# Substitutions in a minibinder against RNA polymerase sigma-70 factor

The target was bacterial RNA polymerase sigma-70 factor, possibly a single domain of it.

Target sequence: MNKQITFIDIVKRHRGILYKVITMYCTNDDDKKDLEQEILIQIWKSLSSYNDSYAITTWLYRISMNVAISHYRKTFKKKVTLYD

Starting binder sequence: GIYITVFVIFDNIFFVLVDDNGDALLVFVRNDNIFIADDDGDVVSADDFLRLLAEEGNEDLLERYERLFELVREFYRKHKGSGDDDFIVEIELD

Here is the predicted structure of the unmutated complex.
């Protein structure tokens, strides 16, 4: 109960941060959809470890950036393989 | 009672399932396949989840989740590409 309410509330209130990170690292619609999903899953996973010791916006930015960078590296590696 | 909360963000449909014990699962669709993430963030396919339930021999739970995933699939088919952002629907199942 509490986790689901918190998850939905955080994502709704702070989607602007997530959108900025997604558009920074993705150039096509298919990649955007995949990255969006990966970010939301990682927020879900990380929610149990969140505490009030730092701002929610900093926490979200950190999670979303880490996911986006990892996604970019996978996409870059995959692109090189396909074209070689 | 299982409660289903459905929300849409960034053109993605997510389902949060909460059972009578308060245990929560995040359900989502990727490449037309249903996946589940538990509280610890472990992700399994719905097919693998149902297989594990069948191996445990819990026929009632197996049937319940089979029905749930059918509802998830029908909701996804009806609402994918609808253009709606950020809506919440709560559904209670017996």
């Amino acid at each position: 109960m509490n986790k689901q309410i918190t998850f939905i509330d955080i994502v709704k209130r702070h989607r602007g941060i997530l959108y900025k990170v997604i558009t920074m690292y993705c150039t096509n619609d298919d990649d955007k959809k995949d990255l969006e999903q990966e970010i939301l899953i990682q927020i879900w996973k990380s929610l149990s470890s969140y505490n009030d010791s730092y701002a929610i916006t900093t926490w979200l930015y950190r999670i979303s950036m880490n996911v986006a960078i990892s996604h970019y590296r996978k996409t870059f590696k995959k692109k090189v393989t396909l074209y070689d | 009672g299982i409660y289903i909360t459905v929300f849409v963000i960034f053109d993605n449909i997510f389902f949060v399932l909460v059972d009578d014990n308060g245990d929560a699962l995040l359900v989502f669709v990727r490449n037309d396949n249903i996946f589940i993430a538990d509280d610890d963030g472990d992700v399994v396919s719905a097919d693998d989840f149902l297989r594990l339930l069948a191996e445990e021999g819990n026929e009632d739970l197996l049937e319940r989740y089979e029905r749930l995933f059918e509802l998830v699939r029908e909701f996804y088919r009806k609402h994918k590409g609808s253009g709606d952002d950020d809506f919440i629907v709560e559904i209670e199942l017996d």

All structures and outcomes below were computed, so they are plausible predictions that no measurement has confirmed.

Design 1. Changing binder alanine 37 to tryptophan gave a design that scored below the starting sequence. Ala37, on the binder's fourth strand, had only grazed target Trp44. With tryptophan there, the model could not place the binder reliably. The large ring may not have fitted where a methyl group had sat, but there were no new contacts to check this against. The substitution was dropped.

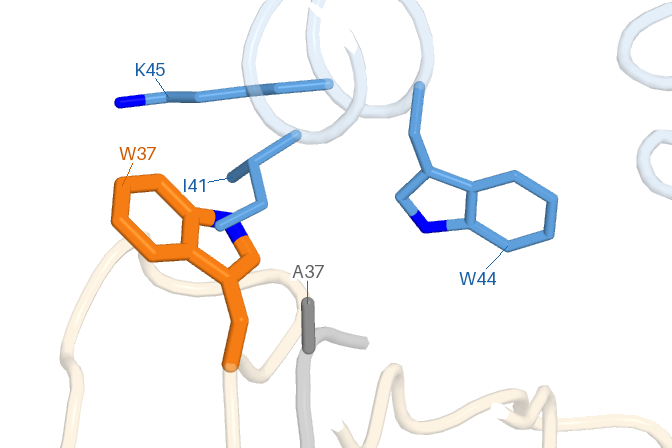
Alanine 37 to tryptophan near target Ile41, Trp44 and Lys45, with the old side chain in gray, the new one in orange and target residues in blue. Only one of the repeated predictions is pictured each time, with dashes for its possible hydrogen bonds; the discussion ignores those that don't recur across predictions.

Design 2. Four binder substitutions were made together: isoleucine 9 to leucine, leucine 25 to isoleucine, arginine 30 to serine and aspartate 40 to tyrosine. The result scored below the start and was set aside. Ile9 had rested against target Val11 and Arg15, and Arg30 had hydrogen-bonded to target Gln37, while Leu25 and Asp40 lay at the margin of the interface. No dependable complex was predicted, so the decline could not be traced to any one change.

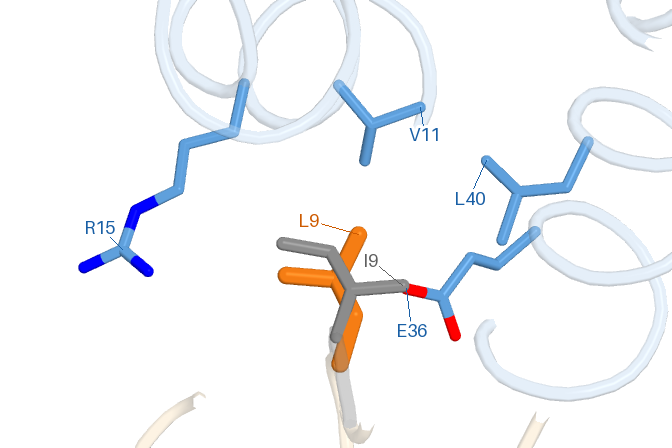
Isoleucine 9 to leucine, with target Val11, Arg15, Glu36 and Leu40.

Design 3. With binder phenylalanine 28 changed to isoleucine, the design scored below the start. The Phe28 ring, on the third strand, had lain against target Gln37 and Ile41. Isoleucine is also hydrophobic, but it is smaller and branched, and perhaps could not cover both residues. The binder's placement became uncertain, and Phe28 was retained.

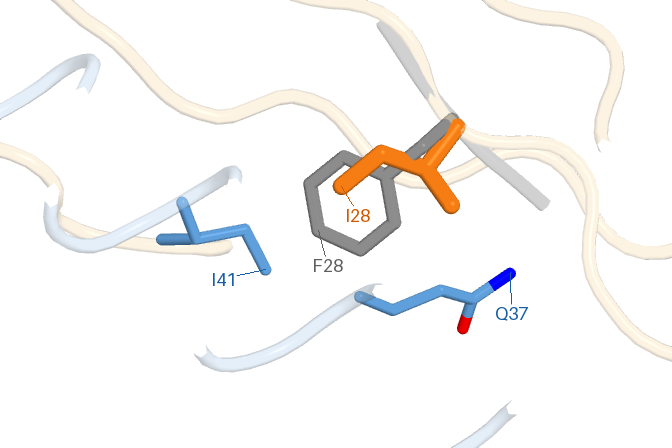
Phenylalanine 28 to isoleucine, with target Gln37 and Ile41.

Design 4. Binder isoleucine 9 to methionine scored above the start. On the first strand, Ile9 had contacted target Val11 and Arg15, whereas Met9 reached Arg15, Leu18, Tyr19 and Glu36. Its longer, flexible side chain probably extended further between these helical residues. Next to it, binder Phe10 gave up target Arg15 and Leu18 and picked up Lys32, and binder Phe7 gained target Val11. This became the best design so far.

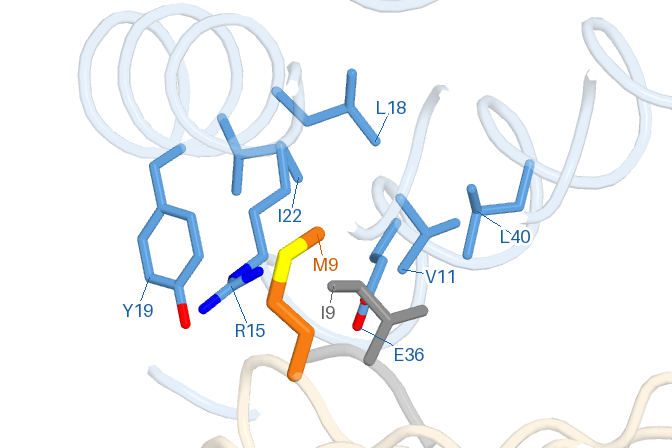
Isoleucine 9 to methionine, with target Val11, Arg15, Leu18, Tyr19, Ile22, Glu36 and Leu40.

Design 5. The binder pair phenylalanine 14 to tyrosine and arginine 30 to lysine scored above design 4. On the second strand, Tyr14 kept the ring's contacts with target Glu36, Gln37 and Leu40 and added a hydrogen bond to Glu36. Lys30 lost the hydrogen bond that arginine had made to target Gln37, as did binder Asn12. A hydroxyl meeting a carboxylate was the likelier source of the gain, although the two substitutions were not separated. Both were carried forward in the new best design so far.

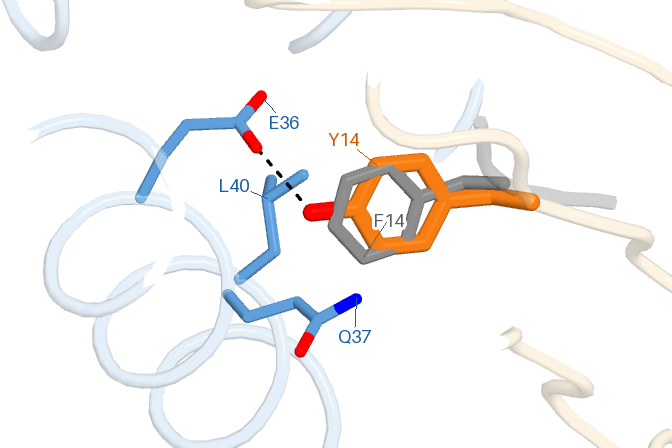
Phenylalanine 14 to tyrosine, with target Glu36, Gln37 and Leu40.

Design 6. Taking binder valine 29 to proline produced a design that scored below design 5. Val29 had hydrogen-bonded to target Gln37 through its backbone, and Pro29 made only slight contact with that residue. Proline has no backbone NH and fits poorly within a strand, either of which could explain the lost bond. Val29 stayed.

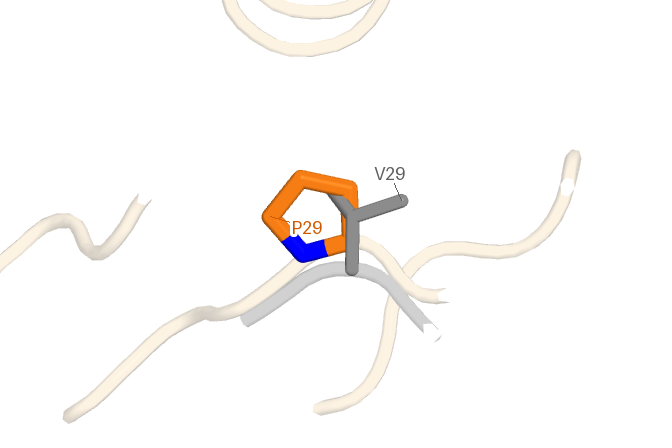
Valine 29 to proline, with no target residue near enough to be drawn.

Design 7. Binder aspartate 11 to glycine scored about level with design 5. Asp11, in the loop after the first strand, had leaned on target Lys33 and formed a salt bridge with it, and glycine left almost no contact. The ion pair apparently contributed little, or glycine's backbone freedom made up for it. Design 5 remained the best design so far.

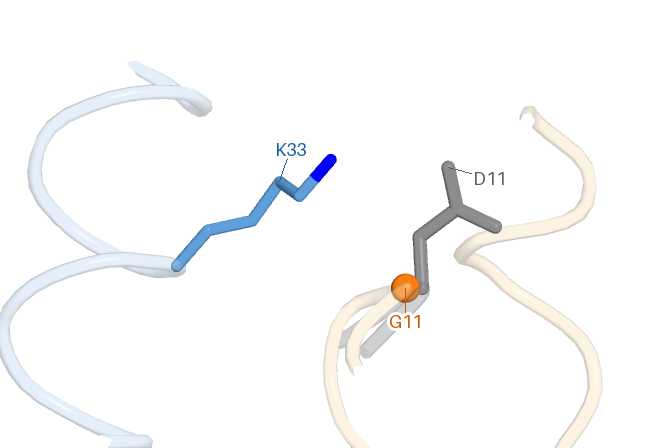
Aspartate 11 to glycine, with target Lys33.

Design 8. Binder valine 18 to threonine, combined with glycine 41 to asparagine, scored far below design 5. Val18 had sat against target Gln4, but the more polar Thr18 hardly reached it, and binder Ala24 lost its contact with Gln4 too. Asn41 only brushed target Lys45, where glycine had also brushed Ile41 and Trp44. Looser packing around Gln4 may have mattered, though binder Thr5 gained a hydrogen bond there and neither substitution was isolated. The pair was discarded.

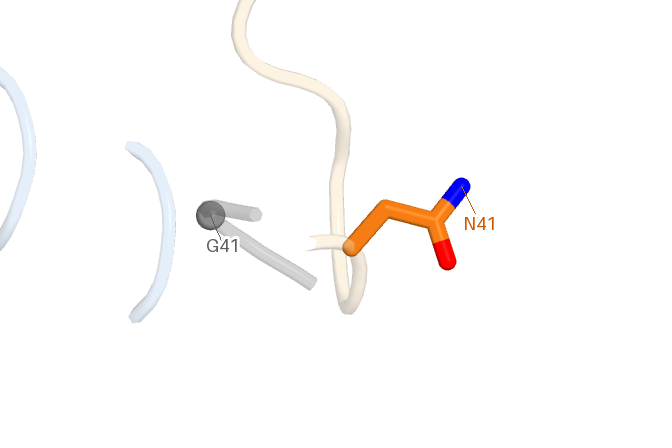
Glycine 41 to asparagine, with the old binder laid onto the new pose and no target residue near enough to be drawn.

Design 9. A design carrying binder leucine 26 to phenylalanine and valine 29 to aspartate scored far below design 5. Leu26 had packed against target Phe7 and Trp44, and the Val29 backbone had bonded to target Gln37. The variant could not be placed with any certainty. Aspartate is charged and a poor strand former, so it may have unsettled the third strand, but this design alone could not distinguish the two changes. Neither was kept.

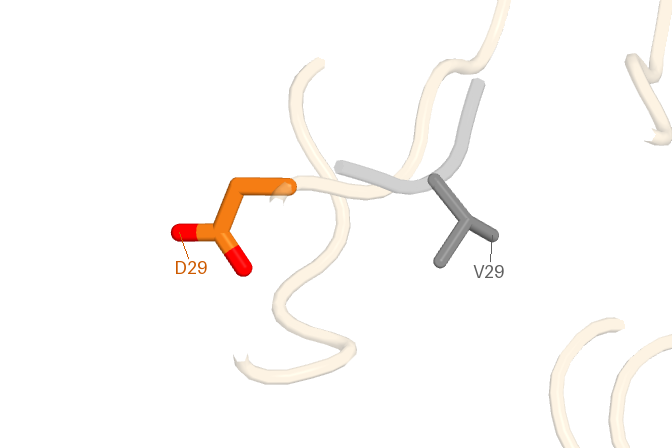
Valine 29 to aspartate, with the variant laid onto the earlier design's pose and no target residue near enough to be drawn.

Design 10. The binder received asparagine 12 to lysine, valine 29 to serine, aspartate 38 to tryptophan and aspartate 39 to tryptophan. It scored far below design 5. Lys12 kept a hydrogen bond to the backbone of target Lys33 but lost asparagine's bond to Glu36 and its contact with Gln37. Ser29 and Trp38 preserved their backbone bonds to target Gln37 and Trp44, respectively. Trp39 traded a backbone bond to target Lys3 for packing against Lys3, Trp44, Leu47 and Ser48. The whole binder shifted, and its Met9 came away from target Tyr19 and Glu36. The added surface at the edge seemingly did not repay the losses around Glu36, and all four substitutions were dropped.

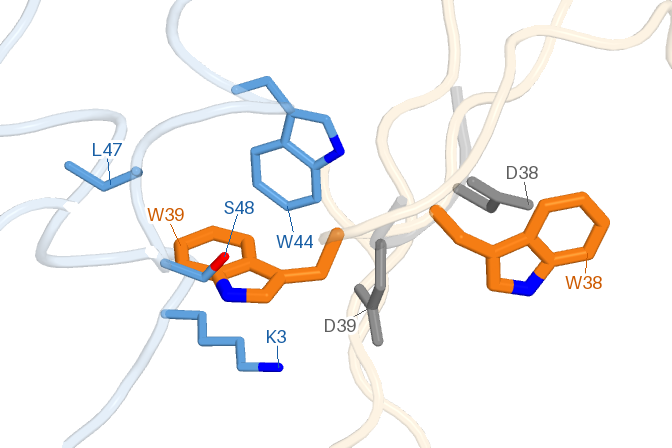
Aspartate 39 to tryptophan and aspartate 38 to tryptophan, with target Lys3, Trp44, Leu47 and Ser48.

Design 11. On its own, binder leucine 26 to phenylalanine scored about the same as design 5. Phe26 kept target Phe7 and Trp44 and added Leu40 and Ile41, while binder Phe28 lost target Gln37. This hydrophobic patch evidently accepted the larger ring without rewarding it. The result also suggested that Asp29, alone or in combination with Phe26, lay behind the drop in design 9. Leu26 was retained.

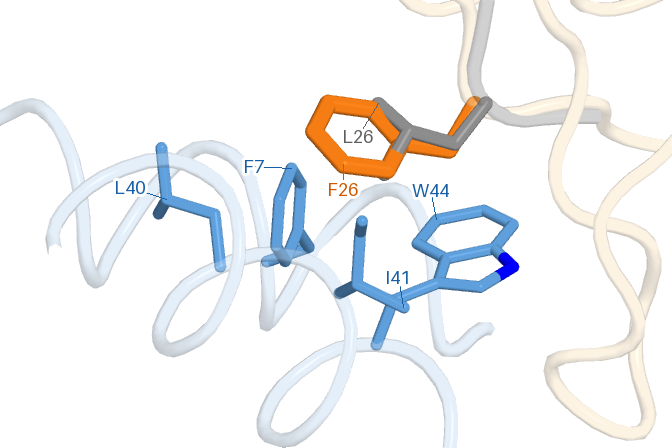
Leucine 26 to phenylalanine, with target Phe7, Leu40, Ile41 and Trp44.

Design 12. Binder phenylalanine 7 to leucine, phenylalanine 10 to tyrosine, phenylalanine 28 to glutamate and aspartate 86 to asparagine together scored far below design 5. Binder Phe7 had contacted target Phe7 and Val11, Phe10 had covered target Tyr19, Ile22, Lys32 and Glu36, and Phe28 had lain on target Gln37 and Ile41. Asp86 had been only loosely near target Arg15 and Tyr19. No reliable binding arrangement emerged. Altering three packing rings at once, including putting a charge beside target Ile41, was plausibly too disruptive. The set was rejected.

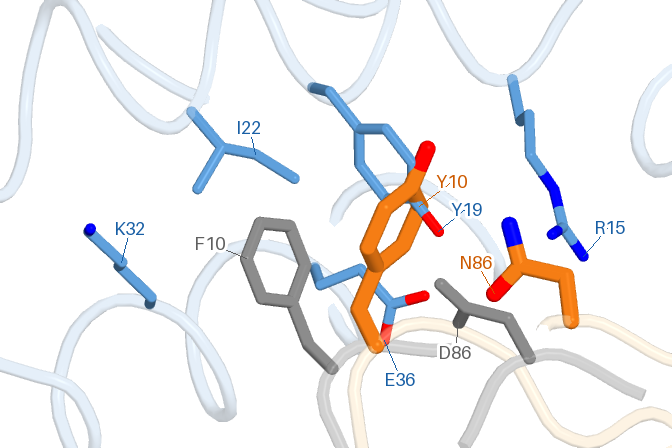
Phenylalanine 10 to tyrosine and aspartate 86 to asparagine, laid onto the earlier design's pose, with target Arg15, Tyr19, Ile22, Lys32 and Glu36.

Design 13. The single binder substitution tyrosine 14 to valine scored far below design 5. Tyr14 had hydrogen-bonded to target Glu36 and packed against Glu36, Gln37 and Leu40, whereas Val14 only just reached Leu40. Binder Asn12 made new contacts with target Glu36 and Gln37, but these did not rescue the design. The position appeared to need the reach and flat face of an aromatic ring, and Tyr14 stayed.

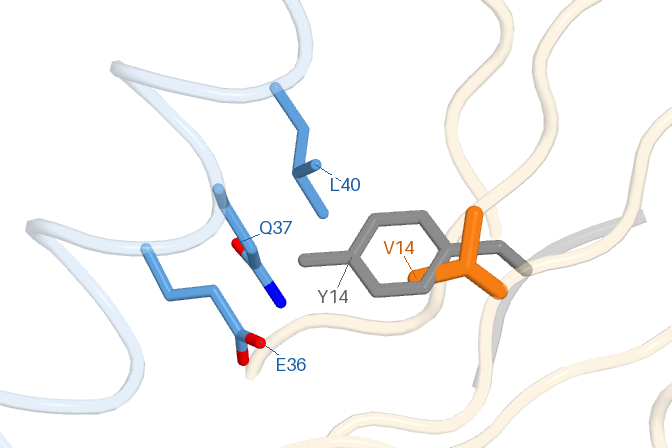
Tyrosine 14 to valine, with target Glu36, Gln37 and Leu40.

Design 14. When binder methionine 9 was changed to arginine, the design scored below design 5. In that design Met9 had contacted target Val11, Arg15, Tyr19 and Glu36. Arg9 kept only Arg15, bringing two positive charges close together. Repulsion and lost packing probably both counted, so length alone did not seem to be enough here. Met9 was kept.

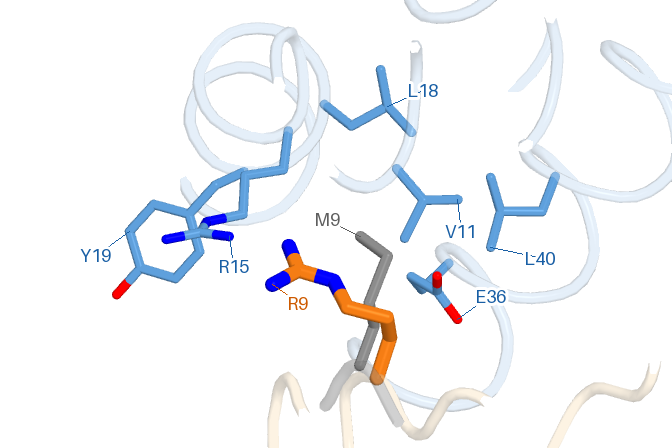
Methionine 9 to arginine, with target Val11, Arg15, Leu18, Tyr19, Glu36 and Leu40.

Design 15. Binder phenylalanine 10 to leucine, leucine 26 to arginine, aspartate 40 to asparagine and isoleucine 88 to leucine yielded a design that scored far below design 5. The model found no trustworthy position for it. Leu10 offered less surface than the ring that had covered target Tyr19 and Ile22, and Arg26 put a charge where leucine had met target Phe7 and Trp44. Either could have been costly. The other changes were milder, at Asp40 on the fringe near target Lys45 and at Ile88 against target Lys12. None was adopted.

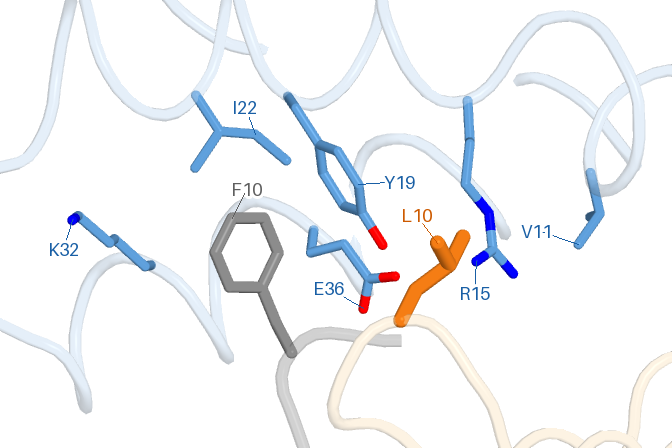
Phenylalanine 10 to leucine, laid onto the earlier design's pose, with target Val11, Arg15, Tyr19, Ile22, Lys32 and Glu36.

Design 16. Binder tyrosine 14 to valine, this time with valine 43 to alanine, scored far below design 5, and the predicted complex was unreliable. Val43 had only skimmed target Ile41, while Tyr14 had supplied ring packing and the hydrogen bond to target Glu36. Since Val14 alone had caused a large drop in design 13, it was probably sufficient to explain this one. Both substitutions were discarded.

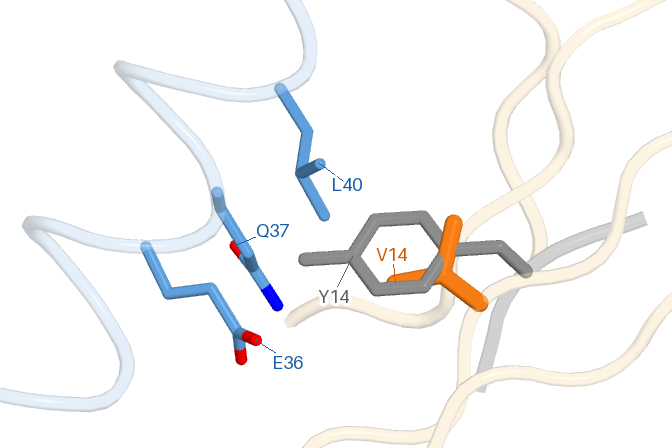
Tyrosine 14 to valine, with target Glu36, Gln37 and Leu40.

Design 17. Binder aspartate 11 to glycine, leucine 25 to alanine, glycine 41 to asparagine and aspartate 85 to proline together scored above design 5. Gly11 again gave up the salt bridge to target Lys33. Ala25, like leucine, scarcely met target Trp44, and loop position 85 had no consistent target contact before or after. Asn41, on the fifth strand, now packed against target Lys45, while binder Asp38 lost its backbone bond to target Trp44. These contacts did not clearly explain the gain, and no single substitution could be credited. The presence of Asn41 here did suggest that Thr18, or the pairing of the two, had been the trouble in design 8. All four substitutions were kept.

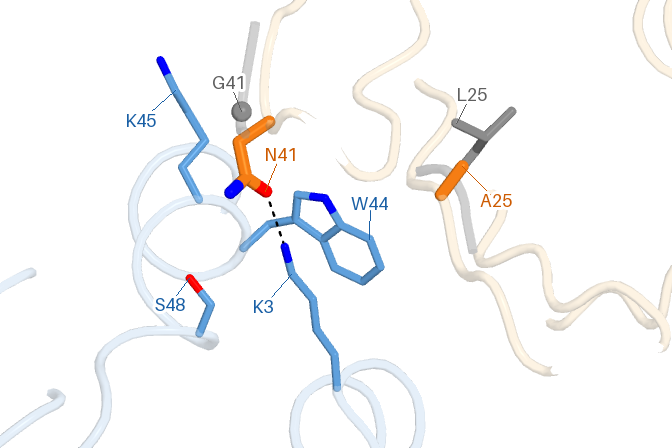
Glycine 41 to asparagine and leucine 25 to alanine, with target Lys3, Trp44, Lys45 and Ser48.

Design 17 was the best overall. It scored far above the start, and its interface was predicted with confidence. It carried Met9 from design 4, Tyr14 and Lys30 from design 5, and Gly11, Ala25, Asn41 and Pro85 from the last step.

Final binder sequence: GIYITVFVMFGNIYFVLVDDNGDAALVFVKNDNIFIADDDNDVVSADDFLRLLAEEGNEDLLERYERLFELVREFYRKHKGSGDPDFIVEIELD

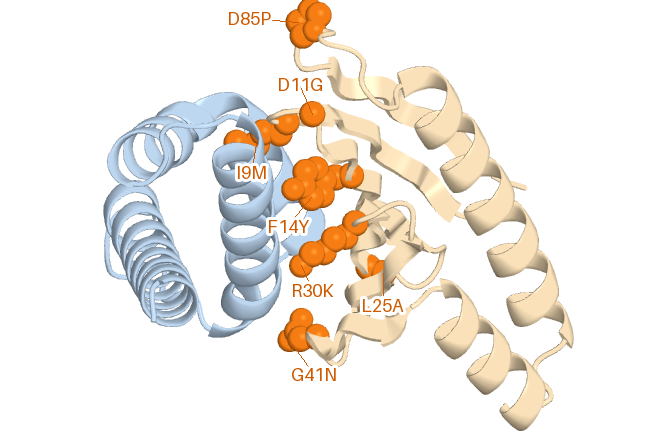
The final complex, with the target in pale blue, the binder in pale orange and the side chains that differ from the start as orange spheres.

Against this target, the predictions favor a binder that lays largely hydrophobic strands across the helices and adds hydrogen bonds around target Glu36 and Gln37. The clearest preferences are at binder positions 9, 14 and 28. Position 9 favors a long, flexible, uncharged side chain such as methionine, reaching target Arg15, Leu18, Tyr19 and Glu36. Position 14 favors an aromatic ring over target Gln37 and Leu40, probably best as tyrosine bonded to Glu36. Position 28 favors phenylalanine over isoleucine against target Gln37 and Ile41. Position 26 accepts either leucine or phenylalanine beside target Phe7 and Trp44, and position 29 favors a residue that preserves the backbone bond to target Gln37.

Binder Phe7, Phe10, Asn12 and Val18 also carry the modelled interface, although they were changed only alongside other residues. Binder Thr5, Val16, Ala24, Asn41, Asp86 and Ile88 complete it, with Asp86 bonded to target Arg15 and Tyr19. The salt bridge to target Lys33 appears dispensable.

The predictions disfavor a positive charge at binder position 9, a small side chain at 14, proline at 29 and tryptophan at 37. Less certainly, they also argue against charged residues at 26, 28 or 29 and threonine at 18.